# Reading a binder interface on a nucleotidyltransferase domain, replacement by replacement

The surface to be covered belongs to a polymerase beta nucleotidyltransferase domain-containing protein from Thermodesulfobacteriales. Its center is greasy: L93, L110, L113, F117 and I118, all on helices. Around it lie the acids E107 and E111, the polar S114, an arginine pair (R95 and R97), and a loop running through E121, I122 and L124.

Target sequence: MVKIERLSQRLSSVLKRVPGVQAAVLFGSVLEAPELARDVDILLVIEGRDIEETLNEIERKLLSAFPEVSLEVFDLVPFLPGPVDPDVLYEALSRGRLLFNRNGAYERALERLSAYFIENEIVLKGRELDYYGLEPQVHPR

The binder is an 86-residue minibinder that meets this surface with its helices 2 and 3. In the starting model, binder I35, F61 and F62 lie over the greasy center, while binder R34 pairs with target E111.

Starting binder: NELKEEIEEQLEDLKELVRELSKLDPDLARVFERIVSRLERQLERVRDDGQAAILLDIIRFFAQVAKQEVVMKLEEEEEEEEEEEQ

Predicted structure:
Amino acid sequence: MVKIERLSQRLSSVLKRVPGVQAAVLFGSVLEAPELARDVDILLVIEGRDIEETLNEIERKLLSAFPEVSLEVFDLVPFLPGPVDPDVLYEALSRGRLLFNRNGAYERALERLSAYFIENEIVLKGRELDYYGLEPQVHPR
Amino acid sequence: NELKEEIEEQLEDLKELVRELSKLDPDLARVFERIVSRLERQLERVRDDGQAAILLDIIRFFAQVAKQEVVMKLEEEEEEEEEEEQ
Repeated sequence: MVKIERLSQRLSSVLKRVPGVQAAVLFGSVLEAPELARDVDILLVIEGRDIEETLNEIERKLLSAFPEVSLEVFDLVPFLPGPVDPDVLYEALSRGRLLFNRNGAYERALERLSAYFIENEIVLKGRELDYYGLEPQVHPR
Repeated sequence: NELKEEIEEQLEDLKELVRELSKLDPDLARVFERIVSRLERQLERVRDDGQAAILLDIIRFFAQVAKQEVVMKLEEEEEEEEEEEQ
């Protein structure tokens, strides 16, 4: 049985030591049904460092800190509006548990997300008009 | 129309959540205040129901995020009070 407070403390201590990781949110099924969860989902606010190199360092540190699990247990999601599905960001932000936040990084990430949503709608609408001519196609949701 | 009225209602709900959050975490609440202002400016630019529906979804997104933040800050305050009593 996984105790979320203990998991959160262990994750925080590991992630705080990785350069570039400024905030982290624990989310997904481990919060709601820890006995059924097959993985641990973590949203990461990374600033000032290469994303892939930082994710690789996080994986190495998590494997060292949690030798009882395999690498595939951890699902690491960088806070990148656009490349990351908005449904994933929604789950993390609306239901997740903020593990730590440094120097306003979580706040900056939320502001960037709001700007992305507004810009993406304007850009998307323009692309639909250009791509399909005069009217965009209507799709069922 | 009905979409505009619902957008305004959801913005007011978000503002109420932000006021609650400001008592718990003023720095985070200020970010949500800027987000609200951005969303209100976008409402003035909405020209059709498609844009309005997307704006409403965005407002609902941030309202739920703000609600989660209030819940988490209240839990943090309870944990701090229990530690001080021990």

Every structure here, and every verdict on binding, is computed from a modeled interface; nothing has been measured. Each variant is compared with the baseline, the best design so far.

## L28->K / Q42->L / Q51->R / F62->W

What happens when helix 2 takes K28 and L42 while helix 3 takes R51 and W62?

Result: the variant ranks far lower than the baseline, which stays as it was. Yet K28 gains a salt bridge with target E107, L42 stays on I118, and R51 reaches I122. W62 keeps F62's neighbors L113, S114 and F117 and adds L110. The one listed loss is binder R34's packing on E111. These contacts don't explain the drop, and four joint replacements leave no single culprit.

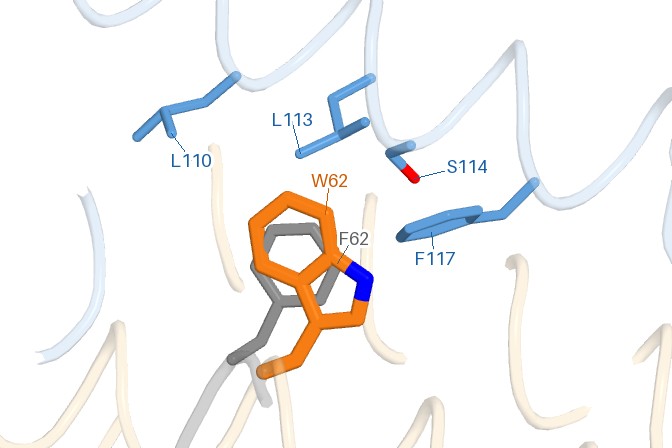
Close-up of F62->W, old side chain gray and new one orange, with target L110, L113, S114 and F117 in blue. Dashes in these pictures mark polar contacts in a single prediction; the text follows the consensus of the predictions, so the two can differ.

## F62->L

What does helix 3 do with a leucine at position 62 and no other replacement?

Result: this is predicted to destabilize the complex strongly, and the baseline stands. F62 rests on target L113, S114 and F117; L62 lies instead against E107 and L110, in a different pose. A likely reason is that leucine, smaller and not aromatic, can't fill the space the phenyl ring occupies.

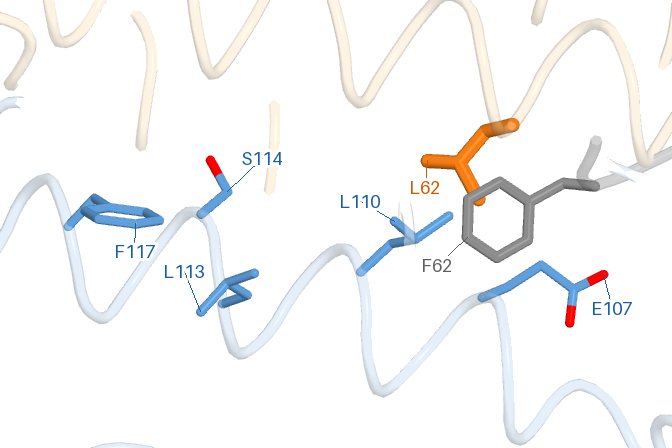
Close-up of F62->L with target E107, L110, L113, S114 and F117.

## V31->K / R38->F / Q51->R / F62->L

How does the binder fare with K31 and F38 on helix 2, and R51 and L62 on helix 3?

Result: it underperforms the baseline in silico by a wide margin and isn't carried forward. The model finds no dependable placement, so the new contacts can't be read. In the baseline, R38 hydrogen-bonds to target S114 and lies on I118, V31 touches E107, and F62 covers L113, S114 and F117. L62 alone already ranks far lower, so it may contribute here, but the shares of the other three are unknown.

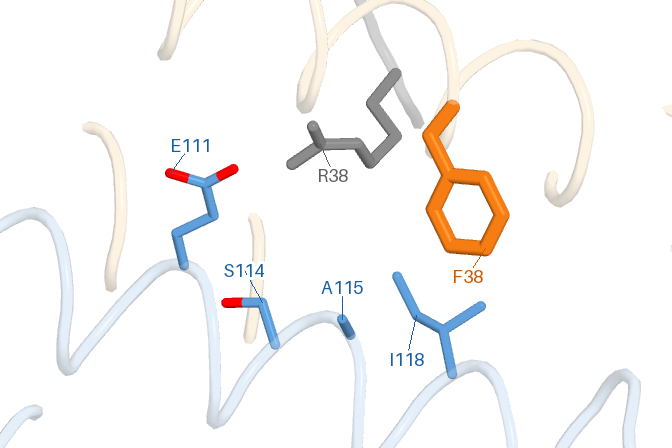
Close-up of R38->F with target E111, S114, A115 and I118.

## Q68->N

Helix 3 carries Q68 near the end of the target's L93 to G96 stretch. What does one carbon less do?

Result: the variant ranks higher, and N68 enters the baseline. Q68 hydrogen-bonds to the backbone of target G96; N68 does so to the backbones of both L93 and G96, still resting on S94 and R95. Binder Q51 also gains contact with I122. The extra hydrogen bond is a plausible reason for the gain, since the shorter side chain keeps the same amide group.

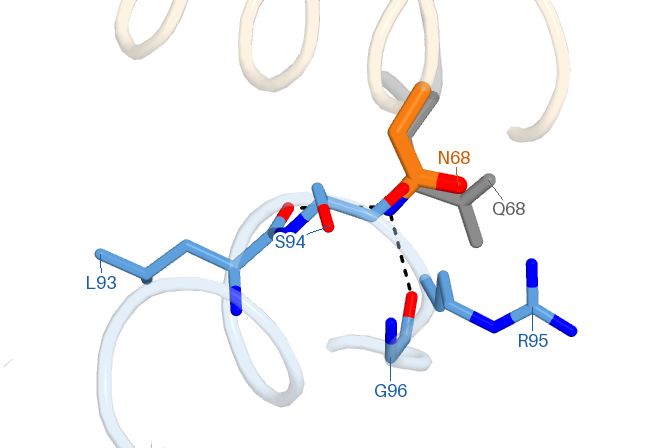
Close-up of Q68->N with target L93, S94, R95 and G96.

## I35->W

Can the middle of helix 2 hold a tryptophan at position 35?

Result: the replacement is predicted to be very damaging, and I35 stays. W35 touches the same target residues as I35, L110 and S114. Elsewhere, binder Q51 loses I122 and binder F62 loses L113. The indole is probably too bulky for this spot, pushing neighboring contacts away.

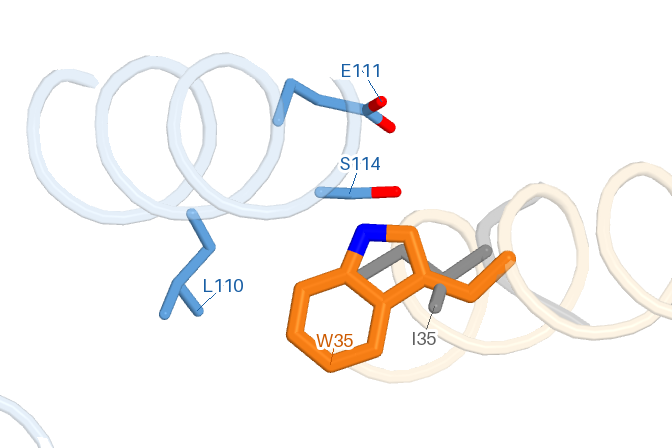
Close-up of I35->W with target L110, E111 and S114.

## R45->F

What if R45, near the end of helix 2, becomes an aromatic residue?

Result: the replacement is predicted to be tolerated, with almost no change in rank; the baseline keeps R45. Neither R45 nor F45 holds a steady contact with the target, which probably explains the neutrality. Binder Q51's contact with I122 disappears, without visible cost.

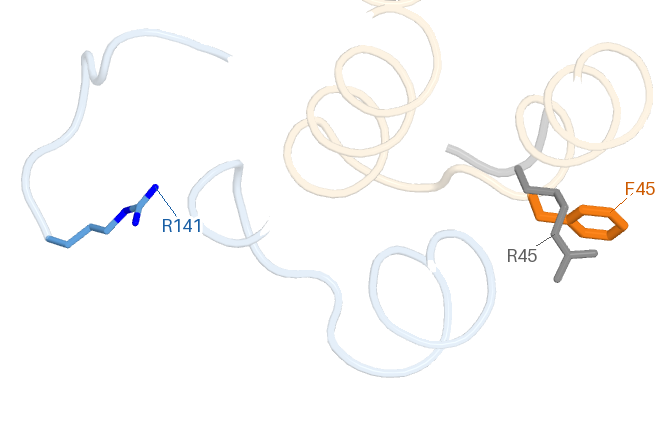
Close-up of R45->F with target R141.

## V31->I / R45->K / L55->A / Q64->R

Helix 2 receives I31 and K45, helix 3 receives A55 and R64. Where does the variant rank?

Result: it ranks lower, and the baseline is unchanged. I31 stays on target E107, A55 stays on I122, and K45 touches nothing steadily. R64 adds a hydrogen bond to Y90 but comes close to R95, a like charge that may cost something. Binder R38 gains a salt bridge with E119, while binder I54 loses E121. The four effects can't be separated.

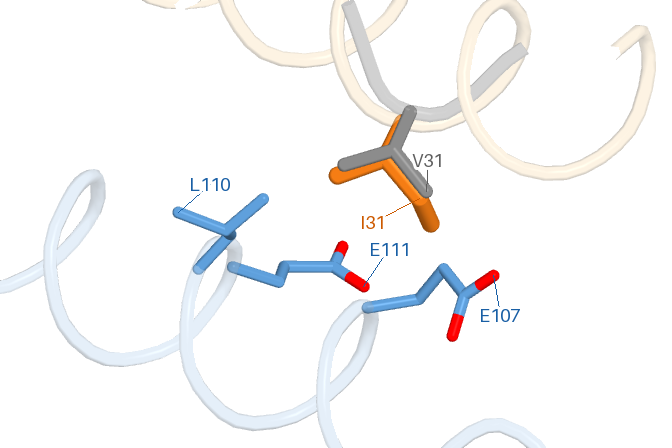
Close-up of V31->I with target E107, L110 and E111.

## R34->E / R38->L / N68->L / E69->L

Four polar or charged residues change at once, two on each helix. Does the complex hold?

Result: it is predicted to be severely destabilized, and none of the four is kept. No reliable pose emerges. In the baseline, R34 and R38 both form salt bridges with target E111, N68 hydrogen-bonds to the backbones of L93 and G96, and E69 hydrogen-bonds to Y106. A plausible contributor is E34, which would set a negative charge facing E111, though the group hides each share.

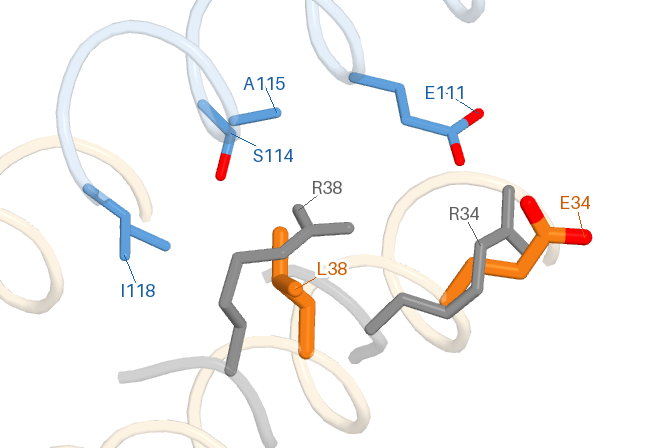
Close-up of R38->L and R34->E with target E111, S114, A115 and I118.

## F62->V

Position 62 again, now with a small branched side chain: what follows?

Result: the variant ranks far lower, so F62 remains. Where F62 covers target L113, S114 and F117, V62 has no steady contact at all. As with leucine, the likely problem is lost size and aromatic surface.

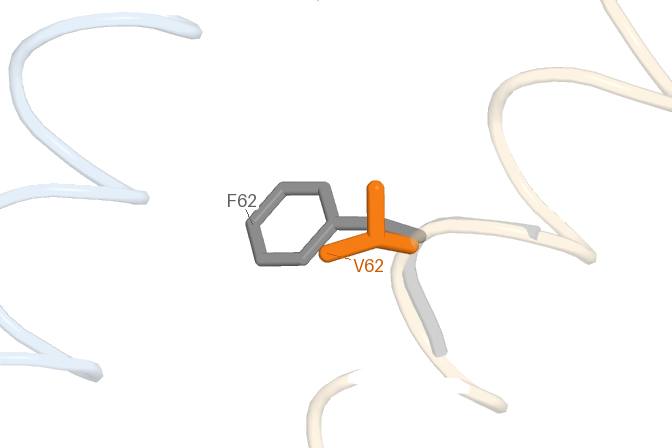
Close-up of F62->V, the old binder laid onto the new pose, with no target residue close enough to be drawn.

## L55->R

Helix 3 places L55 by the target's loop. What does a long, charged side chain do there?

Result: the replacement is predicted to be highly damaging, and L55 stays. The baseline leucine rests on target I122, greasy against greasy; with R55 the model finds no trustworthy pose. Arginine's charge probably suits that neighbor poorly.

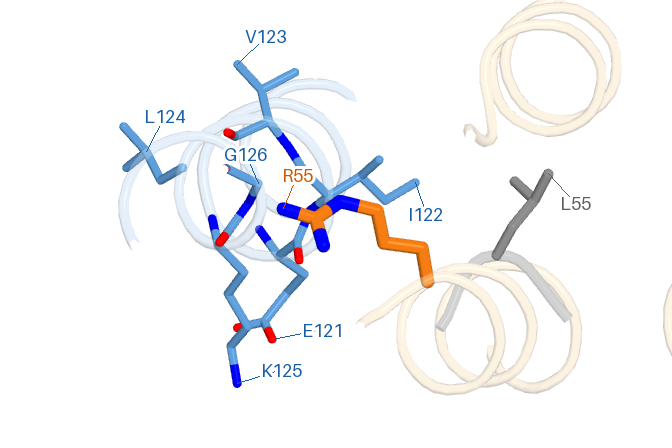
Close-up of L55->R, the variant laid onto the earlier design's pose, with target E121, I122, V123, L124, K125 and G126.

## L28->N / R45->D / R47->W / Q64->L

Helix 2 takes N28 and D45, the following loop W47, and helix 3 L64. How does this variant compare?

Result: it underperforms the baseline in silico by a large margin and is set aside. L28 lies on target Y106 and E107; N28 keeps only E107. L64 still rests on Y90, D45 has no steady contact, and W47 merely brushes K125. The pose shifts, and binder E69 no longer packs against Y106. The smaller, polar N28 may give up useful greasy contact, but it wasn't tested alone.

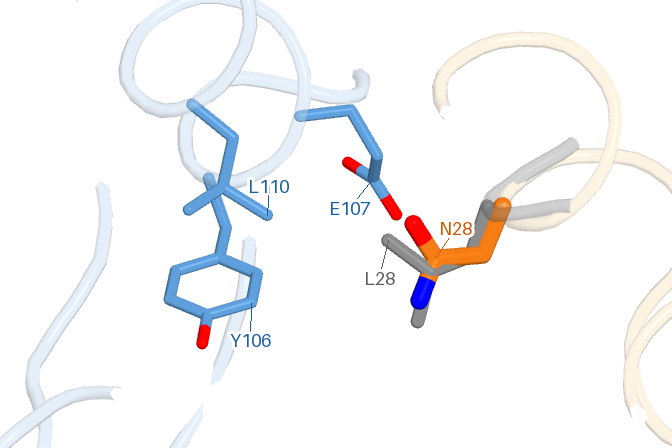
Close-up of L28->N with target Y106, E107 and L110.

## E69->I

What does a greasy residue do at position 69 of helix 3?

Result: the variant ranks lower, and E69 stays. Both residues pack on target Y106, but only E69 hydrogen-bonds to it. Binder V65 gains S94 and M72 gains L98, while Q51 and I54 lose I122 and Q64 loses Y90. Isoleucine's side chain can't hydrogen-bond, so the missing link to Y106 is a likely part of the cost.

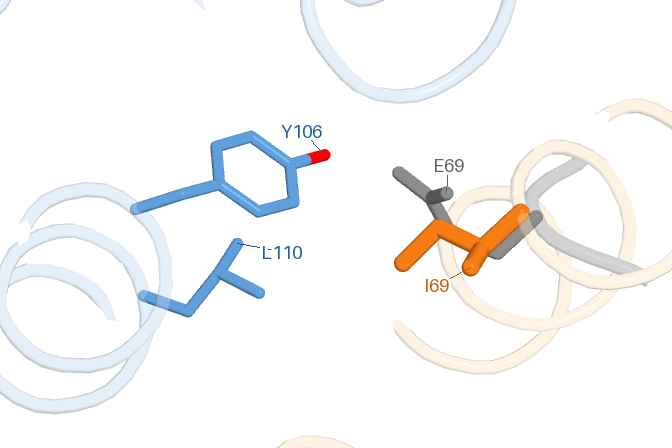
Close-up of E69->I with target Y106 and L110.

## F32->D / I35->E / R38->E / V65->L

Three acids enter helix 2, and helix 3 gets a longer greasy residue. What is the verdict?

Result: the variant is predicted to destabilize the complex greatly, and the baseline is untouched. No dependable pose remains. Before, F32 and I35 rest on target L110, R38 pairs with E111, and V65 lies on L93. New negative charges near greasy L110 and acidic E111 are a probable cause, though no single replacement can be blamed.

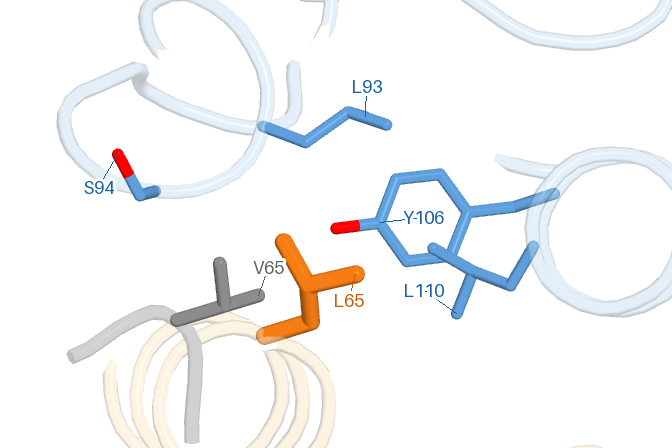
Close-up of V65->L with target L93, S94, Y106 and L110.

## D27->T / V31->T / Q42->K / E69->Q

Helix 2 takes T27, T31 and K42, and helix 3 takes Q69. Where does this combination land?

Result: it outperforms the baseline in silico, and all four replacements are carried forward alongside N68. D27 only grazes target E107, whereas T27 packs against it, as T31 does in V31's place. K42 keeps Q42's contact with I118 and adds a salt bridge with E121. Q69 preserves the hydrogen bond to Y106. The pose shifts: binder Q51 now hydrogen-bonds to E121 and I54 reaches V123, while contacts with I122 are lost. Better charge matching, with one acid fewer near E107 and a base beside E121, may help, but the shares are unresolved.

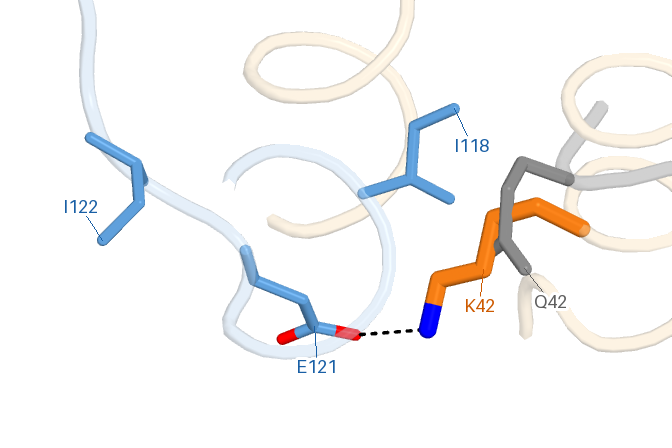
Close-up of Q42->K with target I118, E121 and I122.

## L28->T / L39->I / K42->Y / I58->V

Three helix 2 positions and one on helix 3 change shape. Does the new baseline give way?

Result: no, the variant ranks far lower. T28 trades L28's packing on target Y106 for a hydrogen bond to E107. I39 touches I118 only lightly. Y42 hydrogen-bonds to E121 but has no charge to pair with it. V58 keeps F117 and loses I118 and L124. Less greasy contact from the smaller V58 is one plausible factor among four.

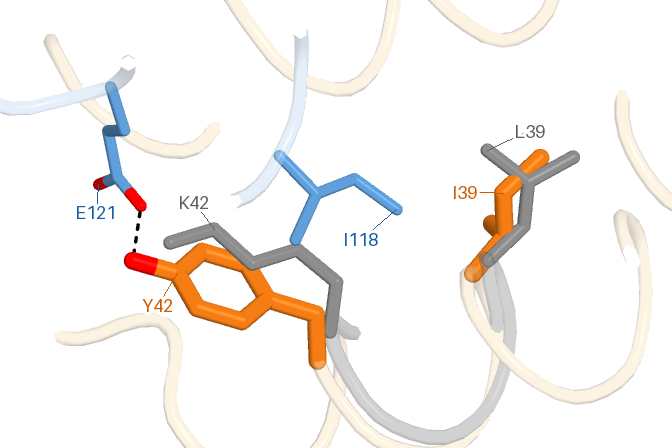
Close-up of K42->Y and L39->I with target I118 and E121.

## L28->Y / L39->V / I58->W / V65->H

Here helix 2 takes Y28 and V39, and helix 3 takes W58 and H65. What comes of it?

Result: the variant is predicted to be heavily damaging and is dropped. Several contacts grow: Y28 touches target Y106, E107 and L110, W58 spans Y90, F117, I118, I122 and L124, and H65 hydrogen-bonds to Y106 and the backbone of L93. V39, however, hardly meets I118, and binder F61 loses F117 and L124. Crowding by the larger side chains might be to blame, but the contacts alone don't settle it.

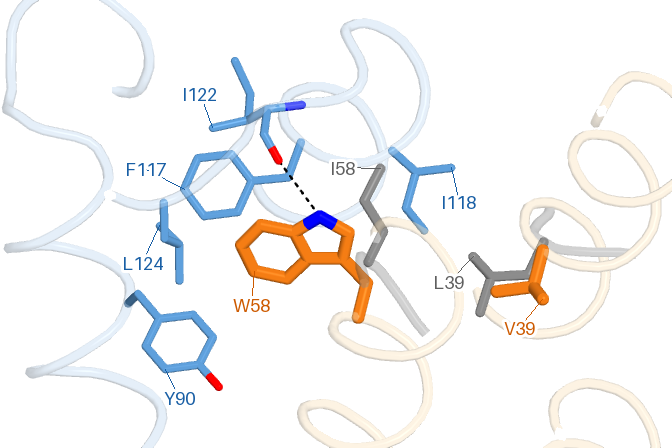
Close-up of I58->W and L39->V with target Y90, F117, I118, I122 and L124.

## I35->Y

How does position 35 handle an aromatic residue with a hydroxyl?

Result: it is predicted to destabilize the complex strongly, so I35 stays. Y35 leaves target L110 and S114, packs on E111, and hydrogen-bonds to E111 and the backbone of E107. The pose shifts, and binder T27 loses E107. As with tryptophan, the side chain is probably too big for the place isoleucine fills.

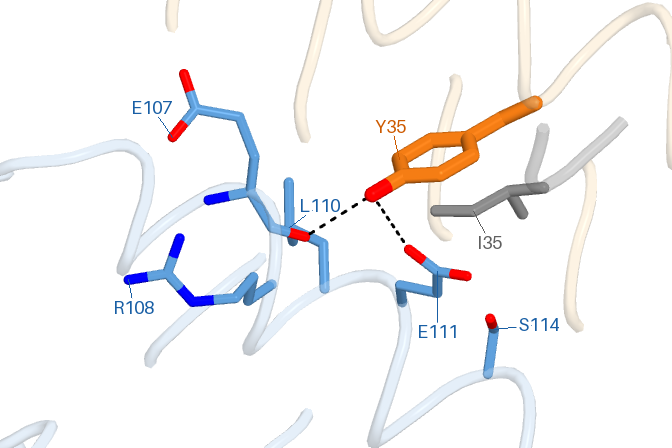
Close-up of I35->Y with target E107, R108, L110, E111 and S114.

## R38->K

On helix 2, does it matter which positive residue sits at position 38?

Result: hardly; the replacement is predicted to be tolerated, with rank essentially level, and the baseline keeps R38. K38 retains the hydrogen bond to target S114 and adds one to the backbone of E111, but gives up packing on S114, A115 and I118. The polar link they share may be what counts.

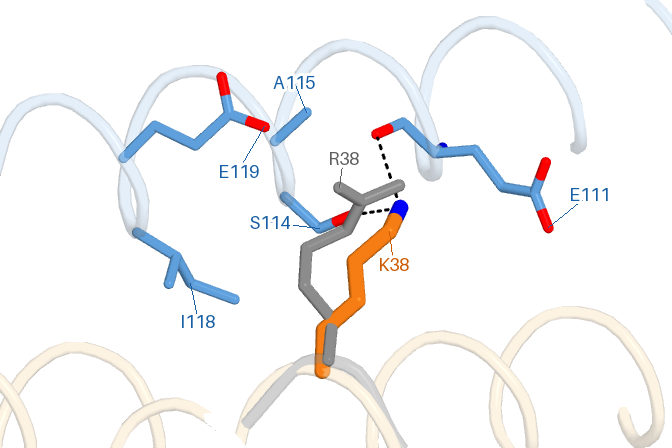
Close-up of R38->K with target E111, S114, A115, I118 and E119.

## The overall best design

The best design is the baseline after D27->T / V31->T / Q42->K / E69->Q, which also carries Q68->N. It is predicted to rank far above the starting binder.

Final binder: NELKEEIEEQLEDLKELVRELSKLDPTLARTFERIVSRLERKLERVRDDGQAAILLDIIRFFAQVAKNQVVMKLEEEEEEEEEEEQ

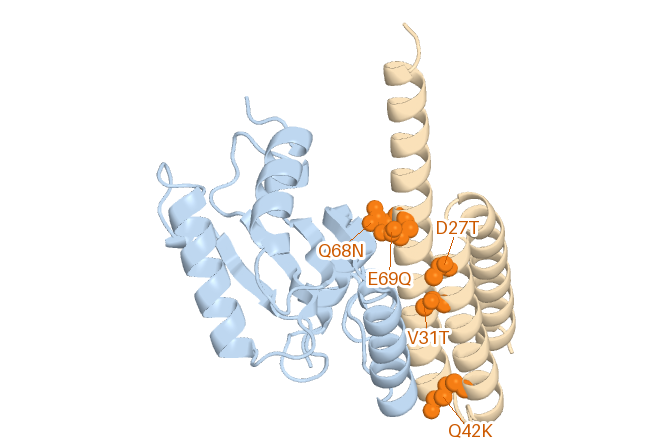
The whole final complex, target pale blue and binder pale orange, with the side chains that differ from the start as orange spheres.

## What this target wants from a binder

The predictions favor a compact greasy core. Binder position 62 wants phenylalanine: leucine and valine each rank far lower alone, and tryptophan does so within a group. Position 35, over target L110 and S114, wants isoleucine; tryptophan and tyrosine both fail there in silico. Position 55 is best left greasy, since arginine is strongly disfavored. Leucine at 28 and 39 and isoleucine at 58 are also worth keeping, though their replacements were tested only in groups.

Around that core, polar groups should match their partners. Asparagine at 68 is favored for hydrogen bonding to the target's backbone near G96. Position 69 wants a side chain that can hydrogen-bond to Y106, such as glutamate or glutamine. Position 38 accepts arginine or lysine. Lysine at 42, facing E121, and threonine at 27 and 31, near E107, belong to a favorable group, so their separate worth is unproven.

Avoid new acids facing E107 and E111, and oversized side chains at position 35. Position 45 has no steady contact and looks free to vary. Binder D25 near target E107, and E79 near E5, remain as like-charge pairs that no variant has tested.